# Antibody Fv design against a mycobacterial ANTAR domain-containing protein

The target was an ANTAR domain-containing protein from an unclassified Mycobacterium.

Target sequence: MIATAHPRPVWPADSVVWQATGIIMNRFDLDTEQALDVLRRMSQRCKRPMWQVAEEVVRHNDPVRAFQRLEEDGLNPD

Starting Fv, with VH and VL each numbered sequentially: VH: EVQLVESGGGLVQPGGSLRLSCAASGFTISRSGSSWVRQAPGKGLEWVATIRRIGGKTYYLDSVKGRFTISRDSSKNTLYLQMNSLRAEDTAVYYCAPGTVVPRYYWGQGTLVTVSS VL: DIQMTQSPSSLSASVGDRVTITCKASQNIYLAVAWYQQKPGKAPKTLIYLASLLQTGVPSRFSGSGSGTDFTLTISSLQPEDFATYFCLQQRKYPYTFGQGTKVEIK

Predicted structure:
Amino acid sequence: MIATAHPRPVWPADSVVWQATGIIMNRFDLDTEQALDVLRRMSQRCKRPMWQVAEEVVRHNDPVRAFQRLEEDGLNPD
Amino acid sequence: EVQLVESGGGLVQPGGSLRLSCAASGFTISRSGSSWVRQAPGKGLEWVATIRRIGGKTYYLDSVKGRFTISRDSSKNTLYLQMNSLRAEDTAVYYCAPGTVVPRYYWGQGTLVTVSS
Amino acid sequence: DIQMTQSPSSLSASVGDRVTITCKASQNIYLAVAWYQQKPGKAPKTLIYLASLLQTGVPSRFSGSGSGTDFTLTISSLQPEDFATYFCLQQRKYPYTFGQGTKVEIK
């Protein structure tokens, strides 16, 4: 299998959003549209692009922990 | 356009049984998990049971385990709560909450269950 | 089981006042808290989920904050329609548990 090589960090923006959506769907027992809406609202709250929020959700495998981390960063920016 | 209608409540003697129904319209109830929440007269809210979307895994308040069964019928777009061996402390208004408290769904209006001699 | 303790149990405030309601969890629940409003004779409705996310259609005078074990619901300028009982709910672990409620009365 040929590995994909491109300049993006770990995940393509679309791919990481899909993965985060799946994690949110499982954690909160939602369908795809509902989970995307949660991700969008987290993005609006944290003032970060959806792909950054999605990266945190994937990194933690947990939207609750990811959101807590993003909120803490917003309250105490480096 | 989205509606949830609970039914099946009523007066029942201790040890009796009731089956609560929550009929959904305007959305498909099986596209998310669903819960029952109850409220005794003049009291606070108490989570009772949840059925998960995928796999249908169920979770119950300890005091109702073995007596209550949450289920759904996708063909009828309806959530159920089978309540057996009812006790006086089960007296409450029972609310249907599609989703696991997540924002796109409203609670139903509730159905009263009274367990009394 | 995770216990949720709300305070105060009731309060009276005037239209325009800033009202603060708190919930304490008996263990770390991160941001897994929701807030509900219930008016007499009505079903509850969701105000806030994940500690701080505002439900669609909820006025911006409502806000939620907190993390870990201490959580706050704030009404920045109390309106007559905000007379209700408010509940917090933890969603970290089954069994999900509610706080006992806070009744808000308008003077």

All structures and binding effects reported here were predicted by computation, not measured in the laboratory.

## 1. VH Y105N + VL L31K

The VH Y105N + VL L31K form was predicted to grip the target far more tightly than the starting sequence. In CDR-L1, VL L31 had packed against target F67 and Q68. Lysine, with its long hydrocarbon stem and charged tip, kept both contacts, added target V64 and formed a salt bridge with target E71. This probably outweighed two hydrogen bonds lost elsewhere, although VH Y105N, which made no steady contact, could have contributed indirectly. The mutant became the parent sequence.

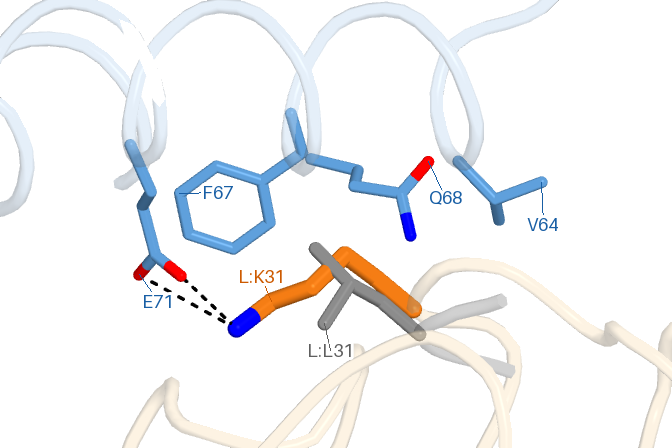
VL L31K beside target V64, F67, Q68 and E71, with the old side chain gray, the new one orange and target residues blue. Throughout, dashed lines are the polar contacts of just the one model drawn; the text follows the consensus of the predictions, so the two can differ.

## 2. VH R52E + VL Y49S

The VH R52E + VL Y49S variant was expected to bind less tightly than the parent sequence. In CDR-H2, VH R52 had formed a salt bridge with target D29 and a hydrogen bond to the target N26 backbone. Glutamate lost both and placed a negative charge beside D29, a likely penalty. Framework position VL 49 made only marginal contact before and after.

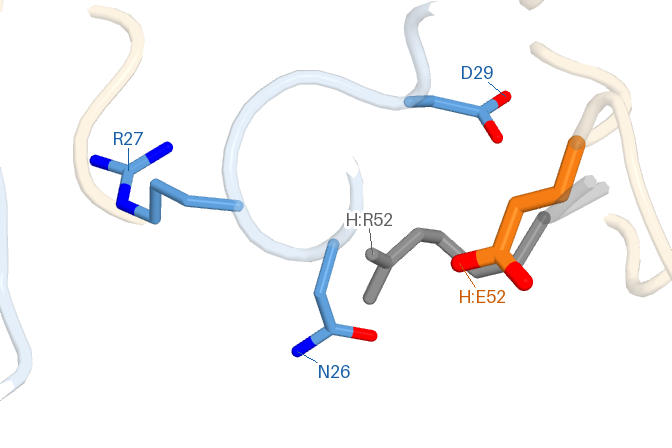
VH R52E near target N26, R27 and D29.

## 3. VH S32N + VH T100R + VL R92K

Adopting VH S32N + VH T100R + VL R92K left predicted binding about the same. VH N32 gained hydrogen bonds to target Q34 and the D29 backbone. VH R100 packed against target R27 and F28 and bonded to the R27 backbone, but brought like charges together. VL K92 lost the salt bridge to target D62. Gains and losses may have cancelled, and the parent sequence was kept.

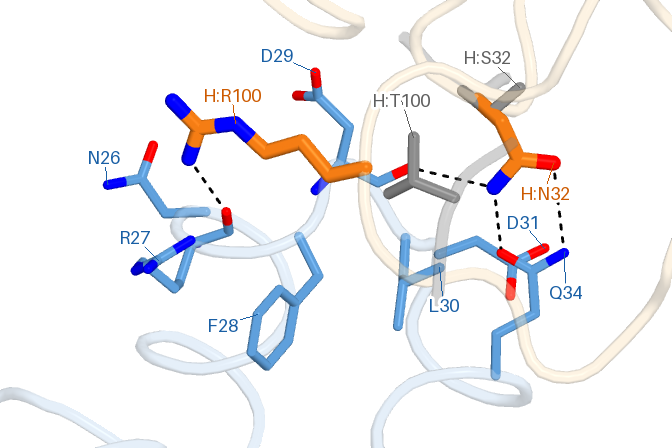
VH T100R and VH S32N beside target R27, F28, D29 and Q34.

## 4. VH R52K + VL K31R

With VH R52K + VL K31R applied, modelled binding was sharply reduced. Both mutations conserved charge, yet VH K52 lost the salt bridge to target D29, and VL R31 lost the one to target E71 along with packing on V64. Side-chain length and shape therefore seemed to matter as well as charge.

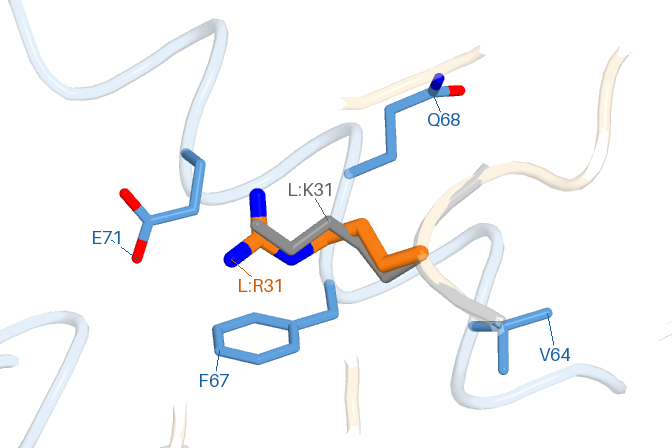
VL K31R near target V64, F67, Q68 and E71.

## 5. VH V102W + VL R92K

The VH V102W + VL R92K form was computed to hold the target about as tightly as the parent sequence, which was retained. In CDR-H3, tryptophan kept valine's contact with target L30 and exchanged target V38 for Q34, suggesting room for a larger residue. VL K92 again gave up the bridge to target D62, but also eased the like-charge approach to target R27.

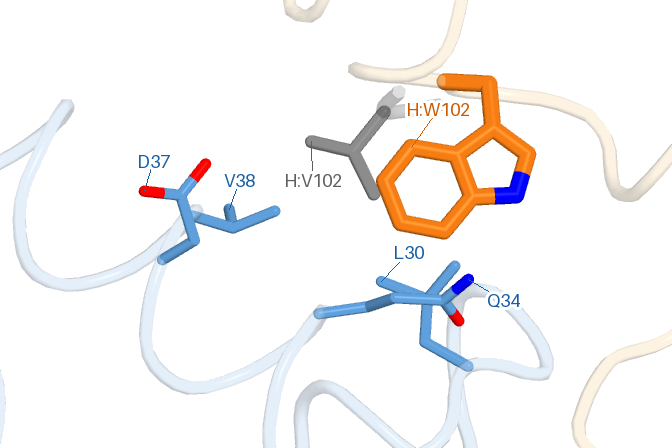
VH V102W near target L30, Q34 and V38.

## 6. VL Y30W + VL L50A + VL T56V

The VL Y30W + VL L50A + VL T56V variant was expected to bind more weakly than the parent sequence. VL W30 preserved packing on target V64, R65 and Q68. In CDR-L2, however, VL L50 had touched target F28, M42, V64 and F67, and alanine reached only F67. VL V56 could not replace threonine's hydrogen bond to target R41, and VL R92 lost its salt bridge. Any of these losses could have contributed.

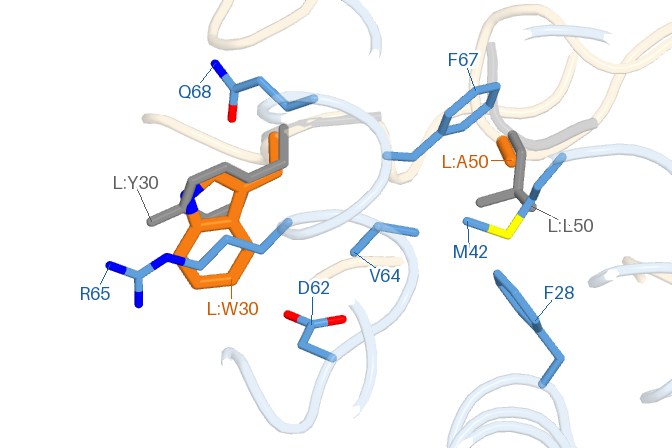
VL Y30W and VL L50A beside target F28, M42, V64, R65, F67 and Q68.

## 7. VL K31N + VL A32G

Introducing VL K31N + VL A32G produced a large predicted loss of binding. Neutral VL N31 reduced the salt bridge with target E71 to a hydrogen bond and no longer packed on target V64. VL G32, lacking alanine's methyl group, also gave up most contact with V64. CDR-L1 thus appeared to lose both a charge pair and a hydrophobic foothold.

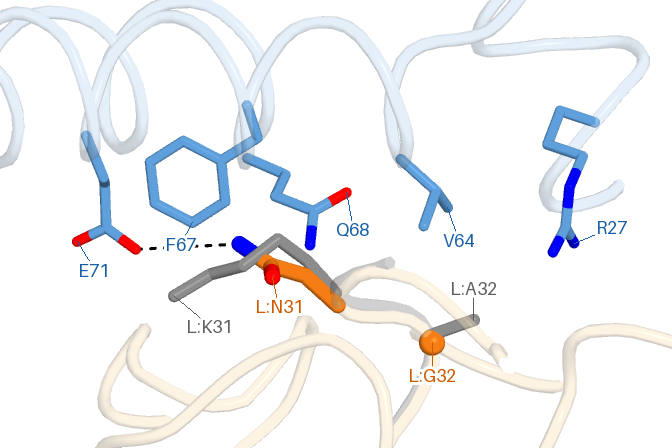
VL K31N and VL A32G near target V64, F67, Q68 and E71.

## 8. VH G99A + VL L53I + VL Q91D

With VH G99A + VL L53I + VL Q91D applied, computed binding was enhanced. In CDR-L3, VL D91 kept its backbone hydrogen bond to target R27 and added a salt bridge to that arginine. VL I53 retained packing on target R41, M42 and F67 but lost R45, while VH A99 only grazed target D29. The new charge pair was the most plausible cause, though it was not tested alone. This mutant became the parent sequence.

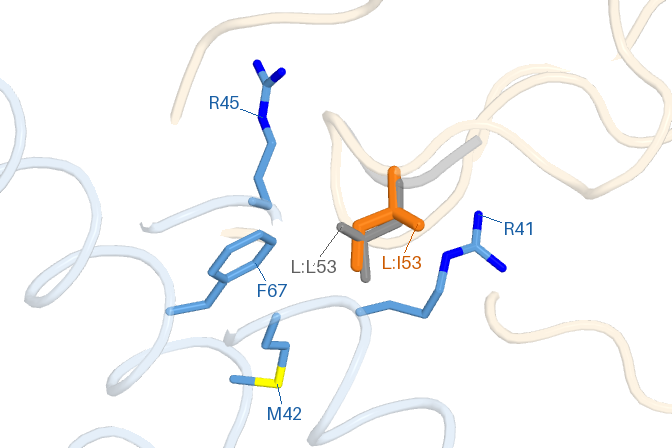
VL L53I beside target R41, M42, R45 and F67.

## 9. VH V102L + VL L50G

The VH V102L + VL L50G form was predicted to grip the target less tightly than the new parent sequence. VL L50 had packed against target F28 and F67, whereas glycine scarcely reached F67. VH L102 kept target L30 but traded F28 for Q34. Reduced hydrophobic cover of the two phenylalanines was a likely explanation.

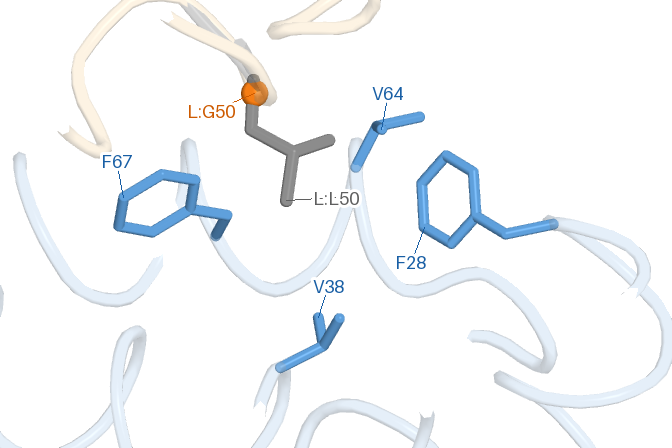
VL L50G near target F28 and F67.

## 10. VH I54F + VL K31L + VL Y49D

The VH I54F + VL K31L + VL Y49D variant was expected to bind far less tightly than the parent sequence. Restoring VL L31 removed the target E71 salt bridge and V64 packing, and the hydrogen bond from VL S52 to E71 also disappeared. VL D49 replaced a hydrogen bond to target R41 with a salt bridge, apparently without compensating. VH F54 remained peripheral.

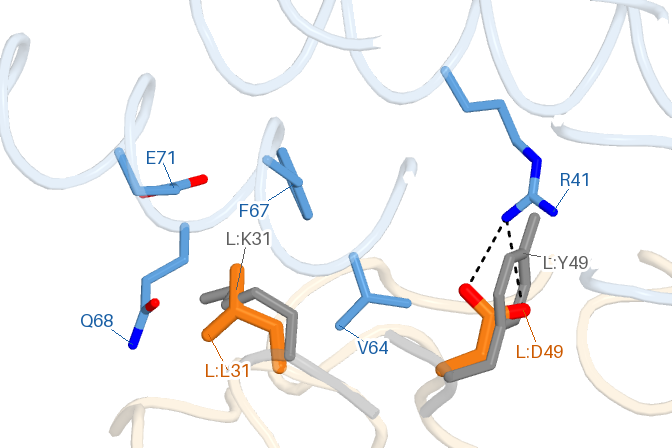
VL K31L and VL Y49D near target R41, V64, F67, Q68 and E71.

## 11. VH R52Y + VL K31Y + VL R92K

Taking on VH R52Y + VL K31Y + VL R92K lowered modelled binding. The mutations removed salt bridges to target D29, E71 and D62, respectively. The tyrosines still packed against D29 and E71, suggesting that aromatic contact was a poor substitute for positive charge beside these acidic residues.

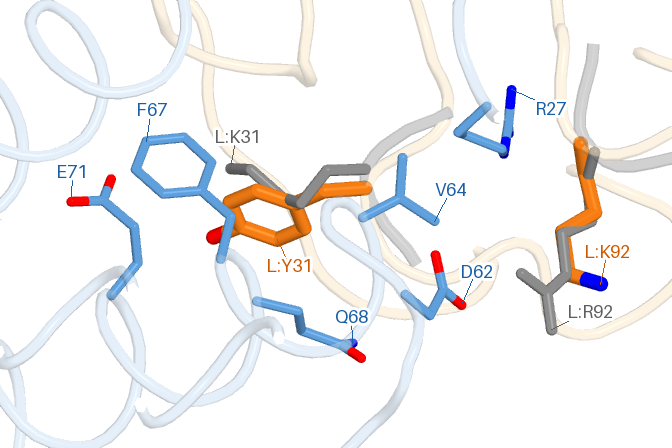
VL K31Y and VL R92K near target R27, D62, F67, Q68 and E71.

## 12. VH R104I + VL K31L + VL I53L

With VH R104I + VL K31L + VL I53L applied, predicted binding fell steeply. In CDR-H3, VH R104 had formed a salt bridge with target D31 and a hydrogen bond with Q34; isoleucine kept only packing on Q34. Target E71 again lost its bonds to VL positions 31 and 52, while VL L53 exchanged target M42 for R45. The lost polar pairs probably dominated.

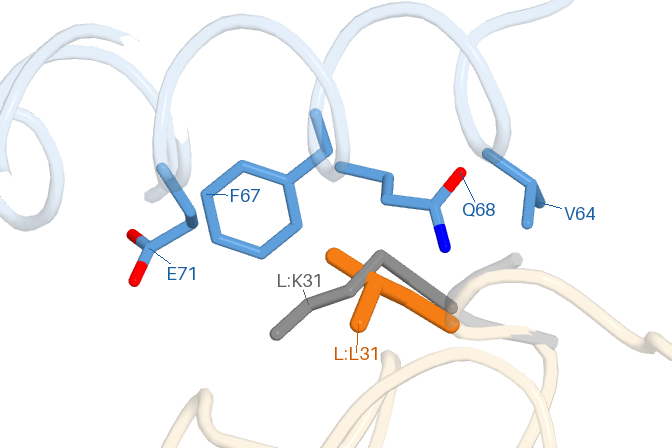
VL K31L near target V64, F67, Q68 and E71.

## 13. VH G33N + VL Y49E + VL S52V

The VH G33N + VL Y49E + VL S52V form was computed to hold the target much more loosely than the parent sequence. In CDR-H1, VH N33 kept the backbone hydrogen bond to target D29. VL E49, despite its complementary charge, lost contact with target R41. VL V52 gave up serine's hydrogen bond to target E71, and its new packing on R45 and F67 seemingly did not make up the difference.

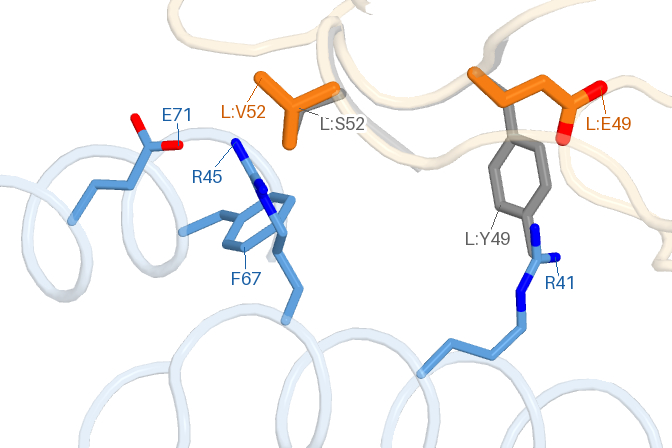
VL S52V and VL Y49E near target R41, R45, F67 and E71.

## 14. VL Y30F + VL S52Y

The VL Y30F + VL S52Y variant was expected to bind far more weakly than the parent sequence. VL F30 kept tyrosine's packing on target V64, R65 and Q68. VL Y52 lost the hydrogen bond to target E71 but gained packing there and on R45 and F67, plus a backbone hydrogen bond to R45. Serine's small hydroxyl side chain may have suited the site better, but the contacts did not explain so large a drop.

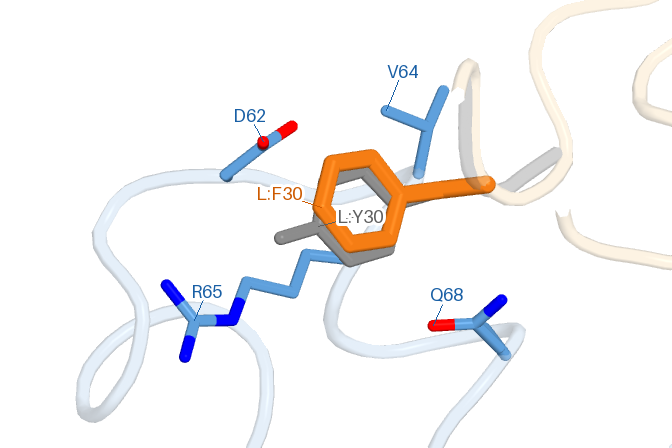
VL Y30F beside target V64, R65 and Q68.

## 15. VH G33R + VH R52K

Adopting VH G33R + VH R52K led to a predicted loss of binding. VH R33 gained packing on target F28 and D29 and bonded to the R27 backbone, but lost glycine's backbone hydrogen bond to D29. VH K52 lost both the D29 salt bridge and the bond to the target N26 backbone. The polar network on this target loop was probably weakened.

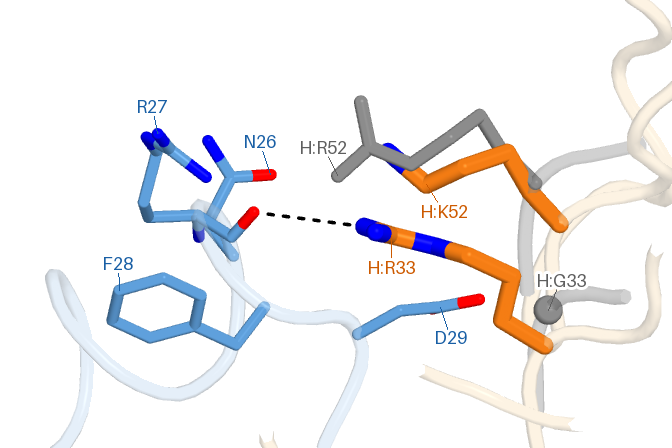
VH G33R and VH R52K near target N26, R27, F28 and D29.

## 16. VH R52W + VL K31I + VL L50Y

With VH R52W + VL K31I + VL L50Y applied, computed binding was greatly reduced. The mutant could not be placed reliably on the target, so its contacts were unknown. It lacked the basic partners of target D29 and E71, and tyrosine may have crowded the site VL L50 had occupied against target F28 and F67.

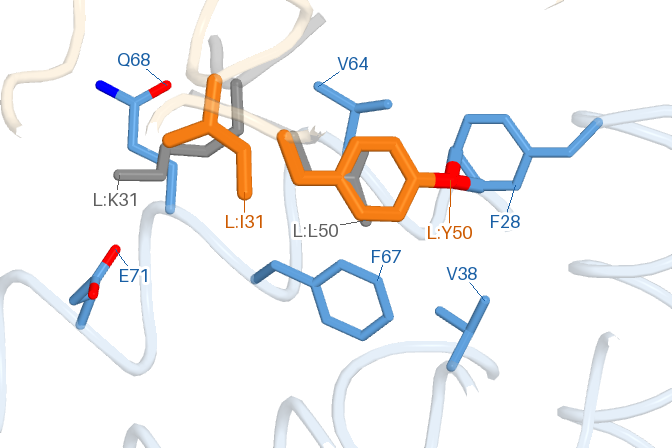
VL L50Y and VL K31I near target F28, V64, F67, Q68 and E71.

## Final design and target preferences

The best design was mutant 8, carrying VH G99A + VH Y105N + VL L31K + VL L53I + VL Q91D. It had a confidently modelled interface and was predicted to bind far better than the starting Fv.

Final sequence: VH: EVQLVESGGGLVQPGGSLRLSCAASGFTISRSGSSWVRQAPGKGLEWVATIRRIGGKTYYLDSVKGRFTISRDSSKNTLYLQMNSLRAEDTAVYYCAPATVVPRNYWGQGTLVTVSS VL: DIQMTQSPSSLSASVGDRVTITCKASQNIYKAVAWYQQKPGKAPKTLIYLASILQTGVPSRFSGSGSGTDFTLTISSLQPEDFATYFCLQDRKYPYTFGQGTKVEIK

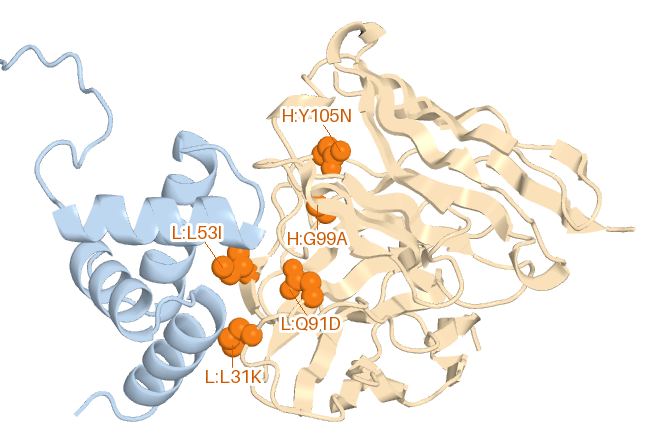
The final complex, with the target pale blue, the binder pale orange and side chains differing from the start as orange spheres.

Because no mutation was tested alone, residue preferences remained inferences. The predictions favored well-placed charge pairs: lysine at VL 31 for target E71, arginine at VH 52 for target D29, aspartate at VL 91 for target R27 and, on thinner evidence, arginine at VH 104 for target D31. Hydrogen bonds from VH G33 to target D29, VL Y49 to R41 and VL S52 to E71 supported them.

They also favored hydrophobic packing, with VL L50 and I53 against target F67 and its neighbors, and VL Y30 and A32 against target V64. VH 102 and VL 92 appeared more tolerant. The changes to avoid were replacing VL K31 or VH R52, even with another basic residue, shrinking VL L50, enlarging VL S52 and making VL 49 acidic.